Mutating an antibody Fv against a PWWP domain-containing protein

The target is a PWWP domain-containing protein from Euteleostomi, possibly just one domain of it: SSHSECSSTETFDLPPPGDPPSSSSAPPPAPPSSFSVFSKSVSKCLLPDGRTVCVGDIVWAKIYGFPWWPARVLGITVARRGDTGLAVRQEARVSWFGSPTTSFLPLAQLSPFLETFQSRFDKKRKGPYRRAIAEAASAAKQLTPEVRALLTQFET

The starting Fv, numbered sequentially along each chain: VH: EVQLVESGGGLVQPGGSLRLSCAASGFTGTFTASHWVRQAPGKGLEWVASILQQLGATSYADSVKGRFTISADTSKNTAYLQMNSLRAEDTAVYYCARSPLASSRRPQDAPFEYWGQGTLVTVSS VL: DIQMTQSPSSLSASVGDRVTITCRASQSINKALAWYQQKPGKAPKLLIYSASTLASGVPSRFSGSRSGTDFTLTISSLQPEDFATYYCQQTYSDLYTFGQGTKVEIK

A model of the two together, with the target as the first chain:
């Protein structure tokens, strides 16, 4: 089945708030300058490898020092300089499989789940990782034969 | 003020067990990692184990895999290291450390930003 | 595993000297490298993370740099309180590794 949330139409309307109300942590510091930065939600964006990521997609997400871990993209935000229009930050909000937590990660730290499965998947890792992988595979629905074979070996 | 306090060290015979605790206070973030690092007398730092609390993701140095278990209790803001089948080469000061992943908006390293003062574990006949 | 080769193992320098310590990773770790200072009898203290970002409260005489897999900690003007052992650490892999340390002695 198709996932209509990857349609060609961007859907936005509101800039995100300047400061998230639920966080005392500052966003990453902007360079010292007197320009404004404006954020906009988008339904899709390019990853560094040229592949498209859409809201609703399942991805591998990387926090350095930890394994690539499956997550679902809940939203994508592009921040641009008001004076130049150049993108200064491209982020996704992701929901982690196997945990009720969410995080904001740069698009550079995402990788498409099925398409990069062989390179990101760690067949030796156990515990909560196994549950997270199983949940992500179920959510992805249309597994490729290569991914299905790897998961069959992992489950044995 | 952020503080980490280790406890549970002591003298133990080879083959024995100890459980180390690391009580944390002053942390306000919701996405954190806890680590154990050891230092044998006169030697350098050796990473032992880590846990990313919100995911339950754990990792272990090869020298301790199968013998040590890291865990965390978020309700008590405490991390643990269960050490079984102890050997003489496990003798060290054990530090706990924390990486508050304070900003999740950019890729963050997990640097060991906060450290306790260590607890001594001696494994000797 | 990613090996971190740190050099020199020790050095002596005078107050005011520029001191450079290097660390080489056995494979790419992007910028995921931290530097720590440890004084005798004390826990390590984070100086630098992400190769070049100064941790909070660390004096500006400390700096870090990266060229490929080669990383450098520089103390621009050595102070008496900088007597310590310094460690690099890769923070890219979930199998963290430290360099073997560099002992800095003040003449």
């Amino acid at each position: 089945s198709s996932h209509s949330e990857c349609s060609s139409t961007e859907t936005f309307d509101l800039p995100p708030p300047g400061d998230p109300p639920s966080s005392s942590s500052a966003p990453p510091p902007a360079p010292p300058s007197s320009f404004s930065v404006f954020s906009k939600s988008v339904s899709k964006c390019l990853l560094p490898d040229g592949r498209t990521v859409c809201v609703g997609d399942i991805v591998w997400a990387k926090i350095y020092g930890f394994p690539w871990w499956p997550a679902r993209v809940l939203g994508i935000t592009v921040a641009r300089r008001g004076d130049t229009g150049l993108a200064v930050r491209q982020e996704a909000r992701v929901s982690w499989f196997g945990s009720p937590t969410t995080s904001f990660l740069p698009l550079a730290q995402l990788s498409p789940f099925l398409e990069t499965f062989q390179s990101r998947f760690d067949k030796k890792r156990k515990g909560p990782y196994r549950r997270a992988i199983a949940e992500a595979a179920s959510a992805a629905k249309q597994l490729t034969p290569e991914v299905r074979a790897l998961l069959t070996q992992f489950e044995t | 003020e952020v503080q980490l306090v280790e406890s549970g060290g002591g003298l133990v015979q080879p083959g024995g067990s100890l459980r180390l605790s690391c009580a944390a206070s002053g942390f306000t973030g919701t996405f954190t990692a806890s680590h154990w690092v050891r230092q044998a007398p006169g030697k350098g730092l050796e990473w032992v184990a880590s846990i990313l609390q919100q995911l339950g993701a754990t990792s272990y140095a090869d020298s301790v895999k199968g013998r040590f278990t890291i865990s965390a209790d978020t309700s008590k803001n405490t991390a643990y290291l269960q050490m079984n089948s102890l050997r003489a080469e496990d003798t060290a000061v054990y530090y706990c450390a924390r990486s508050p992943l304070a900003s999740s908006r950019r890729p963050q390293d997990a640097p060991f930003e906060y450290w306790g003062q260590g607890t001594l574990v001696t494994v000797s006949s | 595993d990613i090996q971190m080769t740190q050099s020199p193992s020790s050095l002596s320098a005078s107050v005011g000297d520029r001191v450079t310590i290097t660390c080489r990773a056995s494979q790419s770790i992007n910028k995921a490298l931290a530097w720590y200072q440890q004084k005798p009898g004390k826990a390590p203290k984070l100086l630098i993370y992400s190769a070049s970002t100064l941790a909070s409260g660390v004096p500006s005489r400390f700096s870090g740099s990266r060229s490929g897999t080669d990383f450098t900690l520089t103390i621009s003007s050595l102070q008496p309180e900088d007597f310590a052992t310094y460690y690099c650490q890769q923070t890219y892999s979930d199998l963290y590794t430290f360099g073997q340390g560099t002992k800095v002695e003040i003449k």

Every structure and binding effect described here is a model's prediction, presumably reasonable but never measured.

The first variant, heavy-chain R106W, left predicted affinity about the same. In CDR-H3, the arginine had only grazed target R89, E91 and F104, whereas the tryptophan rested against target L105 and P106. An aromatic ring suits such nonpolar partners, but the new contact brought no clear benefit, and the starting design remained the reference, the best so far.

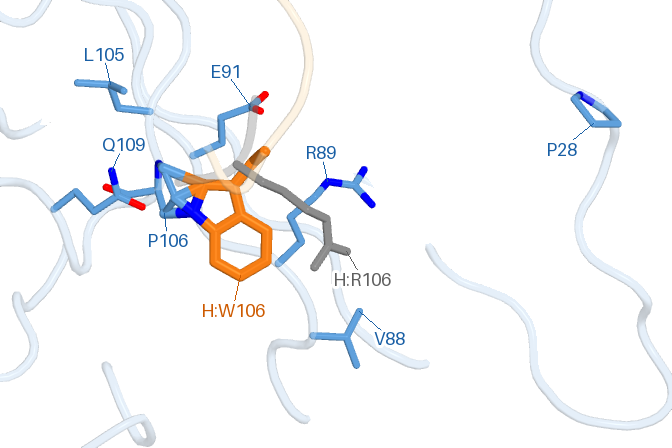
Heavy-chain R106W near target R89, E91, L105 and P106, with the old side chain gray, the new one orange and target residues blue. Throughout, dashed lines are the polar contacts of just the one model drawn; the text goes by what most predictions agree on, which may be fewer bonds.

Heavy-chain Q108T + light-chain D94T was predicted to bind better. Heavy-chain Q108 had just brushed target I63 and Y64. The shorter threonine lay against Y64, made a backbone-to-backbone hydrogen bond with it and hydrogen-bonded to target Q109, while neighboring heavy-chain P107 gained contacts with target L105 and Q109. In CDR-L3, D94 had touched target F66 and formed a salt bridge with target R125; threonine gave up the bridge and nestled against target G65, F66 and P67. A small, uncharged side chain plausibly suits that nonpolar stretch, although the two mutations cannot be credited separately. This variant became the reference.

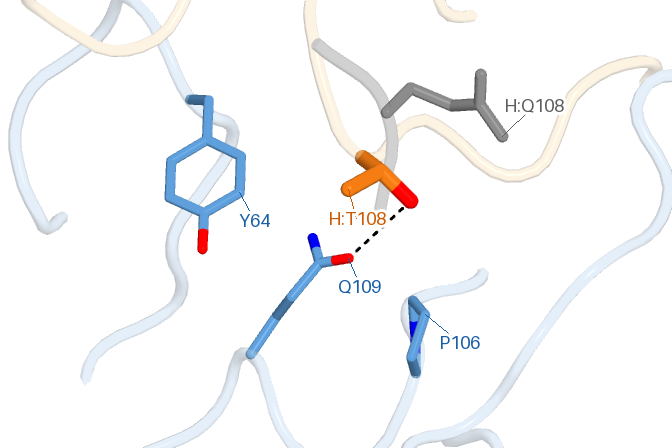
Heavy-chain Q108T with target Y64, P106 and Q109.

With heavy-chain G56M + R106K + T108L and light-chain S93L, predicted affinity was far lower. The model could not place the Fv reliably, so only the old contacts offer clues. Heavy-chain G56 and light-chain S93 had been at the fringe, near target P128 and G65 respectively, and heavy-chain R106 had lain against target E91 and the like-charged R89. Leucine at heavy-chain 108 lacks the hydroxyl that probably bonded to target Q109, but any of the mutations could have contributed. None was kept.

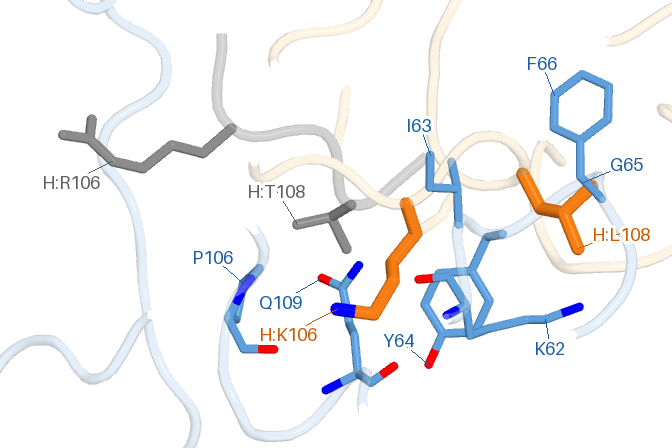
Heavy-chain T108L and R106K laid onto the reference pose, near target Y64, P106 and Q109.

Heavy-chain L52F + G56V + T108F + D109V was also predicted to bind far worse and yielded no dependable complex. In the reference, L52 of CDR-H2 rested on target F66, G56 skirted target P128, and T108 and D109 both touched target Y64. The added bulk may have crowded these sites while removing polar groups from CDR-H3. The reference stood.

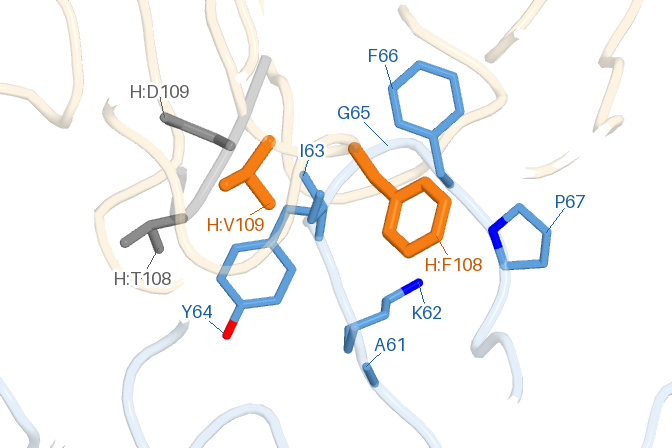
Heavy-chain T108F and D109V laid onto the reference pose, beside target residues A61 to P67.

Predicted affinity was lower for heavy-chain F31M + L52V + R105Y with light-chain A32V. In CDR-H1, F31 had contacted target I63 and W96, and methionine retained only W96. Heavy-chain V52 still met target F66, light-chain V32 still met target Y64, and heavy-chain Y105 grazed target P17 where arginine had made no steady contact. The pose shifted: heavy-chain T108 reached target P106, but heavy-chain P107 lost its hold on target L105 and Q109, and light-chain N30 lost a hydrogen bond to Y64. These losses may explain the decline, and the variant was dropped.

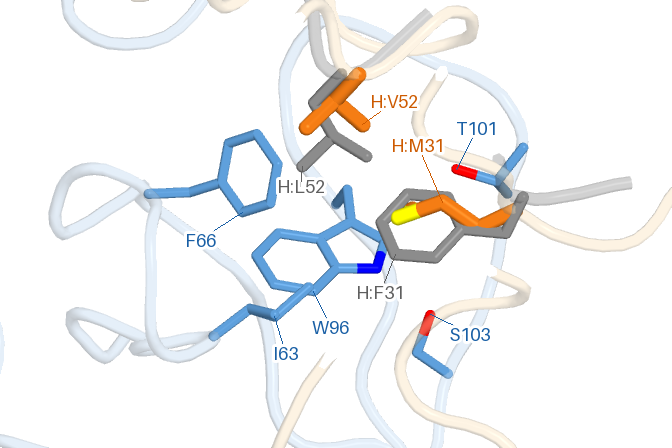
Heavy-chain F31M and L52V with target I63, F66, W96, T101 and S103.

Heavy-chain L55G + light-chain Y49W was predicted to bind far worse, with no trustworthy pose. Heavy-chain L55 had lain against target W69 and W96, and glycine has no side chain to cover those rings. Light-chain Y49, a framework residue, had no steady target contact. Losing the leucine is the more obvious explanation, though it was not tested alone. Both mutations were discarded.

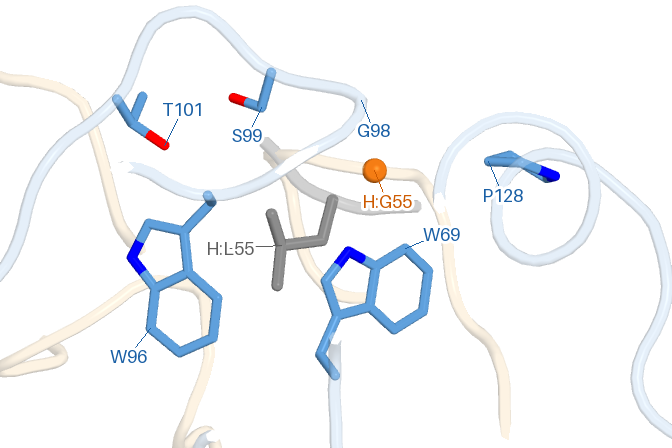
Heavy-chain L55G laid onto the reference pose, near target W69, W96 and P128.

For heavy-chain A33L + T108S with light-chain Y92L + S93T, predicted affinity was far lower. Heavy-chain L33 touched target F66 as alanine had, but the Fv moved. Heavy-chain S108 kept none of threonine's contacts with target Y64 and Q109. Light-chain L92 lost tyrosine's packing on Y64 and its backbone hydrogen bond with target G65, and light-chain T93 no longer grazed G65. New contacts from heavy-chain A57 to target F66 and heavy-chain P107 to Y64 apparently could not compensate, so the reference was unchanged.

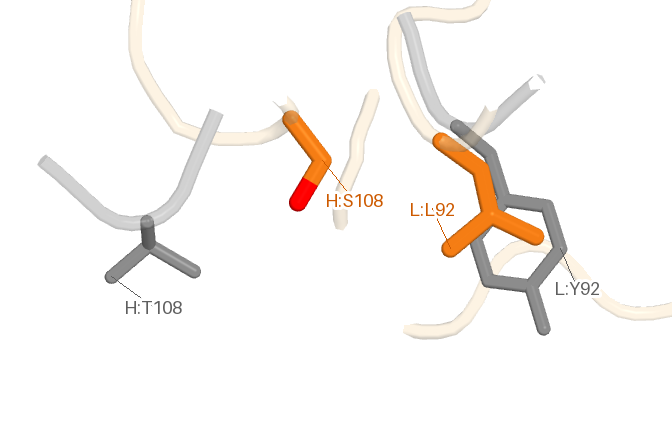
Heavy-chain T108S and light-chain Y92L, with the reference laid onto the new pose and no target residue close enough to draw.

Light-chain K31R raised predicted affinity and became the reference. Neither lysine nor arginine at this CDR-L1 position touched the target steadily, and the only contact change was that heavy-chain Q54 stopped packing on target T101. The contacts do not explain the gain.

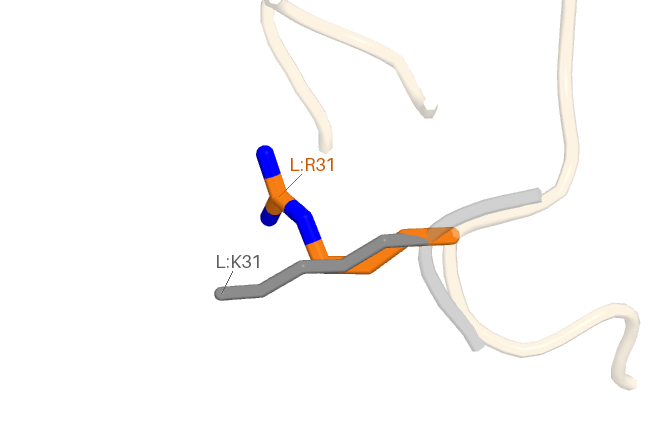
Light-chain K31R, with no target residue close enough to draw.

Heavy-chain S104R + D109E + F112M with light-chain A32V was predicted to bind better. Heavy-chain S104 had made no steady contact, whereas arginine, whose long side chain can lie along an aromatic ring, reached target F104. Heavy-chain E109 only brushed target I63 and Y64, like the aspartate before it, heavy-chain 112 stayed off the target, and light-chain 32 remained against Y64.

The pose also shifted. Heavy-chain A102 formed a backbone-to-backbone hydrogen bond with target F104, heavy-chain S50 met target F66, and heavy-chain Q54 regained target T101. Heavy-chain R106 left target E91 and R89, easing a likely repulsion from the latter. The gain may reflect this resettling, and no single mutation can claim it; A32V had also appeared in a variant predicted to bind worse. The whole set was carried forward.

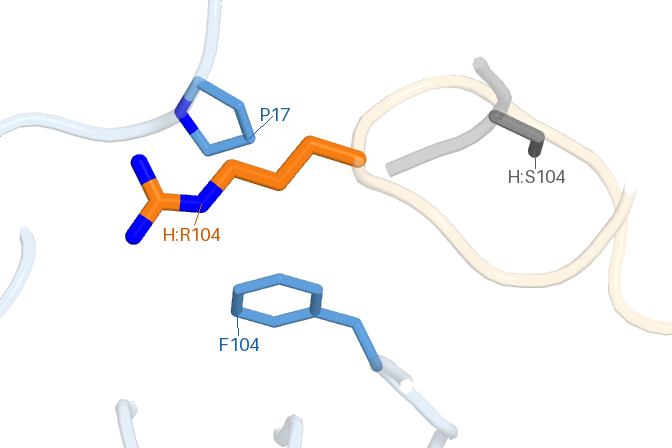
Heavy-chain S104R with target P17 and F104, the previous reference laid onto the new pose.

Heavy-chain L52Y alone made predicted affinity far lower, and the model found no convincing pose. Leucine had fitted against target F66. Together with the earlier variant containing L52F, this suggests too little room there for an aromatic ring. Leucine was retained.

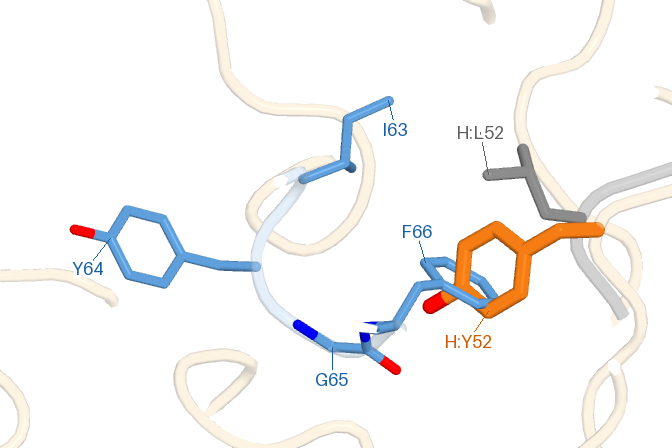
Heavy-chain L52Y laid onto the reference pose, beside target I63, Y64, G65 and F66.

Light-chain V32I was predicted to bind about as well as the reference. Both side chains leaned on target Y64, so the extra carbon seemed to be tolerated without adding anything. Valine stayed.

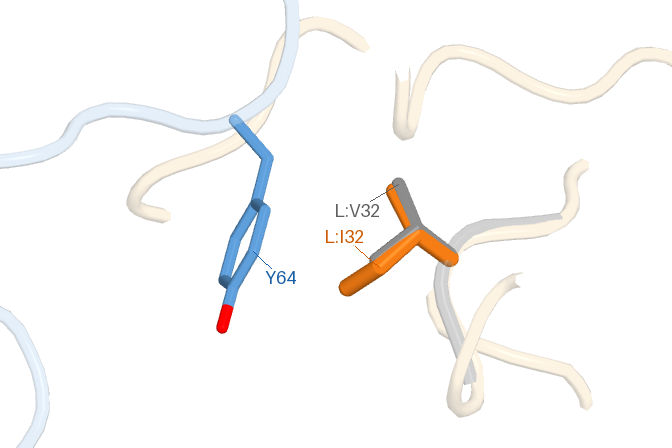
Light-chain V32I with target Y64, the reference laid onto the new pose.

After heavy-chain T30I, predicted affinity was far lower and the complex could not be modelled with confidence. T30 had no steady target contact, so the contacts give no explanation. It may help shape CDR-H1 and position the adjacent F31. The mutation was rejected.

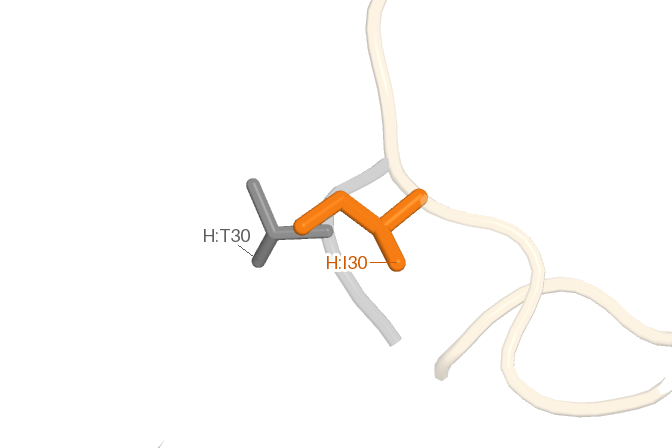
Heavy-chain T30I laid onto the reference pose, with no target residue close enough to draw.

Heavy-chain F31S + Q54D + L101Y + R104K was predicted to bind far worse, again without a reliable pose. Each replaced residue had touched the target: F31 at I63, W96 and T101; Q54 at T101 and, through a backbone hydrogen bond, S99; L101 at I63; and R104 at F104. Serine is too small and polar to stand in for a phenyl ring on that surface, but the other mutations may have mattered too. The reference was kept.

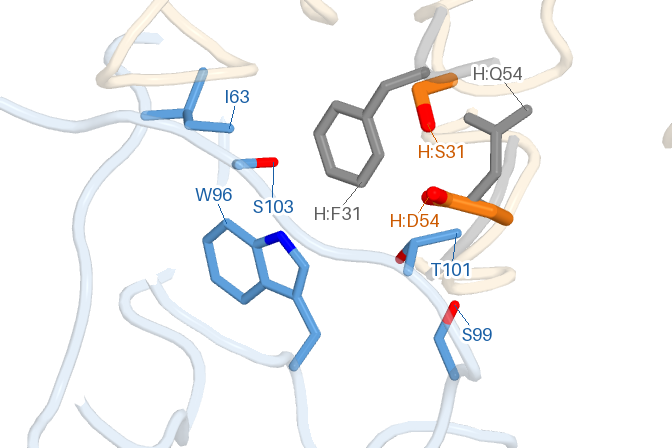
Heavy-chain F31S and Q54D laid onto the reference pose, near target I63, W96, S99 and T101.

Predicted affinity was far lower with heavy-chain I51H, which left the placement of the Fv uncertain. I51 had hardly touched target F66. This residue usually points into the antibody core, so a polar histidine may have disturbed the support for CDR-H2. It was not adopted.

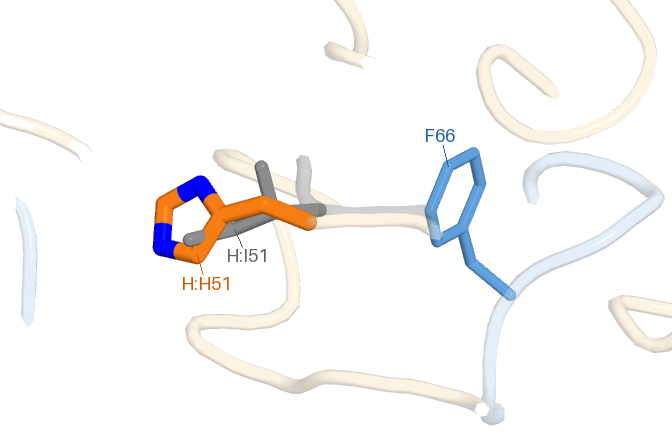
Heavy-chain I51H laid onto the reference pose, near target F66.

Heavy-chain A102S + light-chain Y96M was predicted to bind far worse and gave no credible complex. Heavy-chain A102 had bonded to target F104 through its backbone, which serine could in principle still do. Light-chain Y96 had packed on target G65 and hydrogen-bonded to its backbone, a bond methionine cannot donate through its side chain. That makes Y96M the likelier, though unproven, cause. Neither was kept.

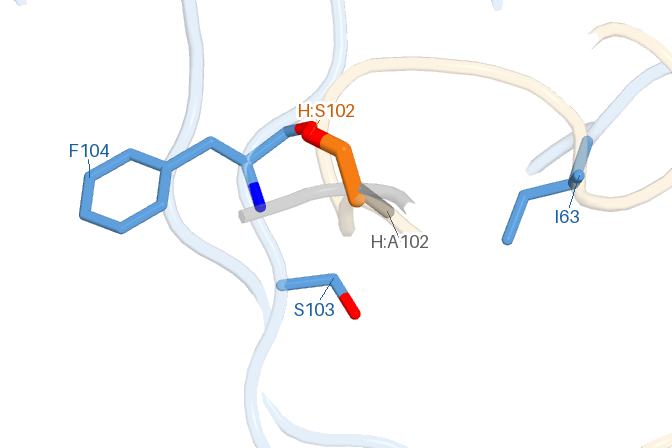
Heavy-chain A102S laid onto the reference pose, near target I63, S103 and F104.

Heavy-chain F31S + E109V with light-chain N30L + T91L had far lower predicted affinity. Heavy-chain S31 lost the ring's contacts with target I63, W96 and T101, and heavy-chain V109 no longer brushed I63 or Y64. Light-chain L30 lay more closely on target Y64 than asparagine had, but light-chain L91 lost threonine's backbone hydrogen bond with target G65. As the pose moved, heavy-chain S50 left target F66, and the backbone bonds from heavy-chain A102 to target F104 and heavy-chain T108 to Y64 disappeared. The added nonpolar contact seemed a poor trade, and the variant was set aside.

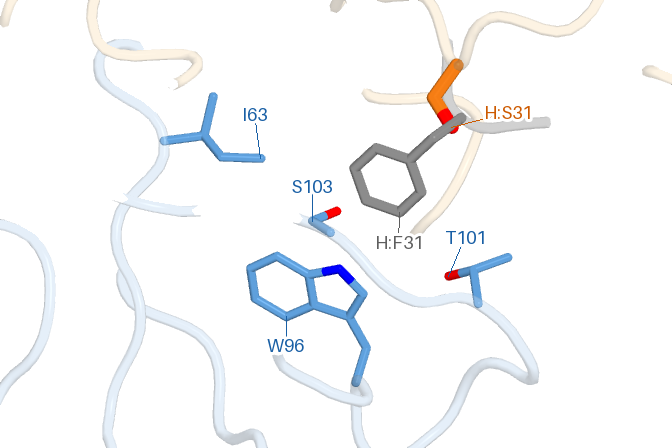
Heavy-chain F31S with target I63, W96, T101 and S103.

The best design therefore carried heavy-chain S104R + Q108T + D109E + F112M and light-chain K31R + A32V + D94T. It had a confidently modelled interface and was predicted to bind far better than the start.

Its sequence: VH: EVQLVESGGGLVQPGGSLRLSCAASGFTGTFTASHWVRQAPGKGLEWVASILQQLGATSYADSVKGRFTISADTSKNTAYLQMNSLRAEDTAVYYCARSPLASRRRPTEAPMEYWGQGTLVTVSS VL: DIQMTQSPSSLSASVGDRVTITCRASQSINRVLAWYQQKPGKAPKLLIYSASTLASGVPSRFSGSRSGTDFTLTISSLQPEDFATYYCQQTYSTLYTFGQGTKVEIK

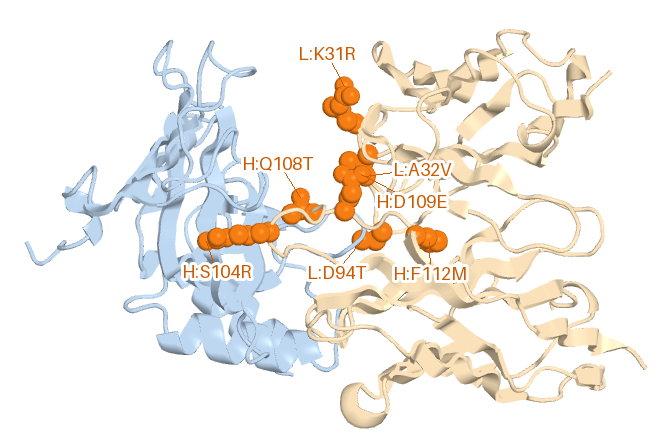
The final complex, with the target pale blue, the Fv pale orange and side chains that differ from the start as orange spheres.

For this target, the predictions favor a close fit around its Y64, G65 and F66. Light-chain Y92 and a compact nonpolar residue at light-chain 32, valine or isoleucine, cover Y64. G65 takes hydrogen bonds from the backbones of light-chain T91 and Y92 and from light-chain Y96, with a small, uncharged light-chain T94 alongside. F66 is met by heavy-chain A33, S50 and L52, where modest side chains appear to suit it. The target's I63, W69 and W96 seem to want substantial hydrophobic partners, supplied by heavy-chain F31, L55 and L101. In CDR-H3, the favored arrangement has a small, polar T108 linking target Y64 to L105, P106 and Q109, with R104 and the backbone of A102 engaging target F104.

The predictions argue against an aromatic ring at heavy-chain 52, and against isoleucine at heavy-chain 30 or histidine at heavy-chain 51, even though those two positions scarcely meet the target. Less directly, since the mutations came in groups, they discourage shrinking heavy-chain F31 or L55, replacing heavy-chain T108 or light-chain Y92 and Y96, and adding hydrophobic bulk at the cost of the hydrogen bonds to target Y64 and G65.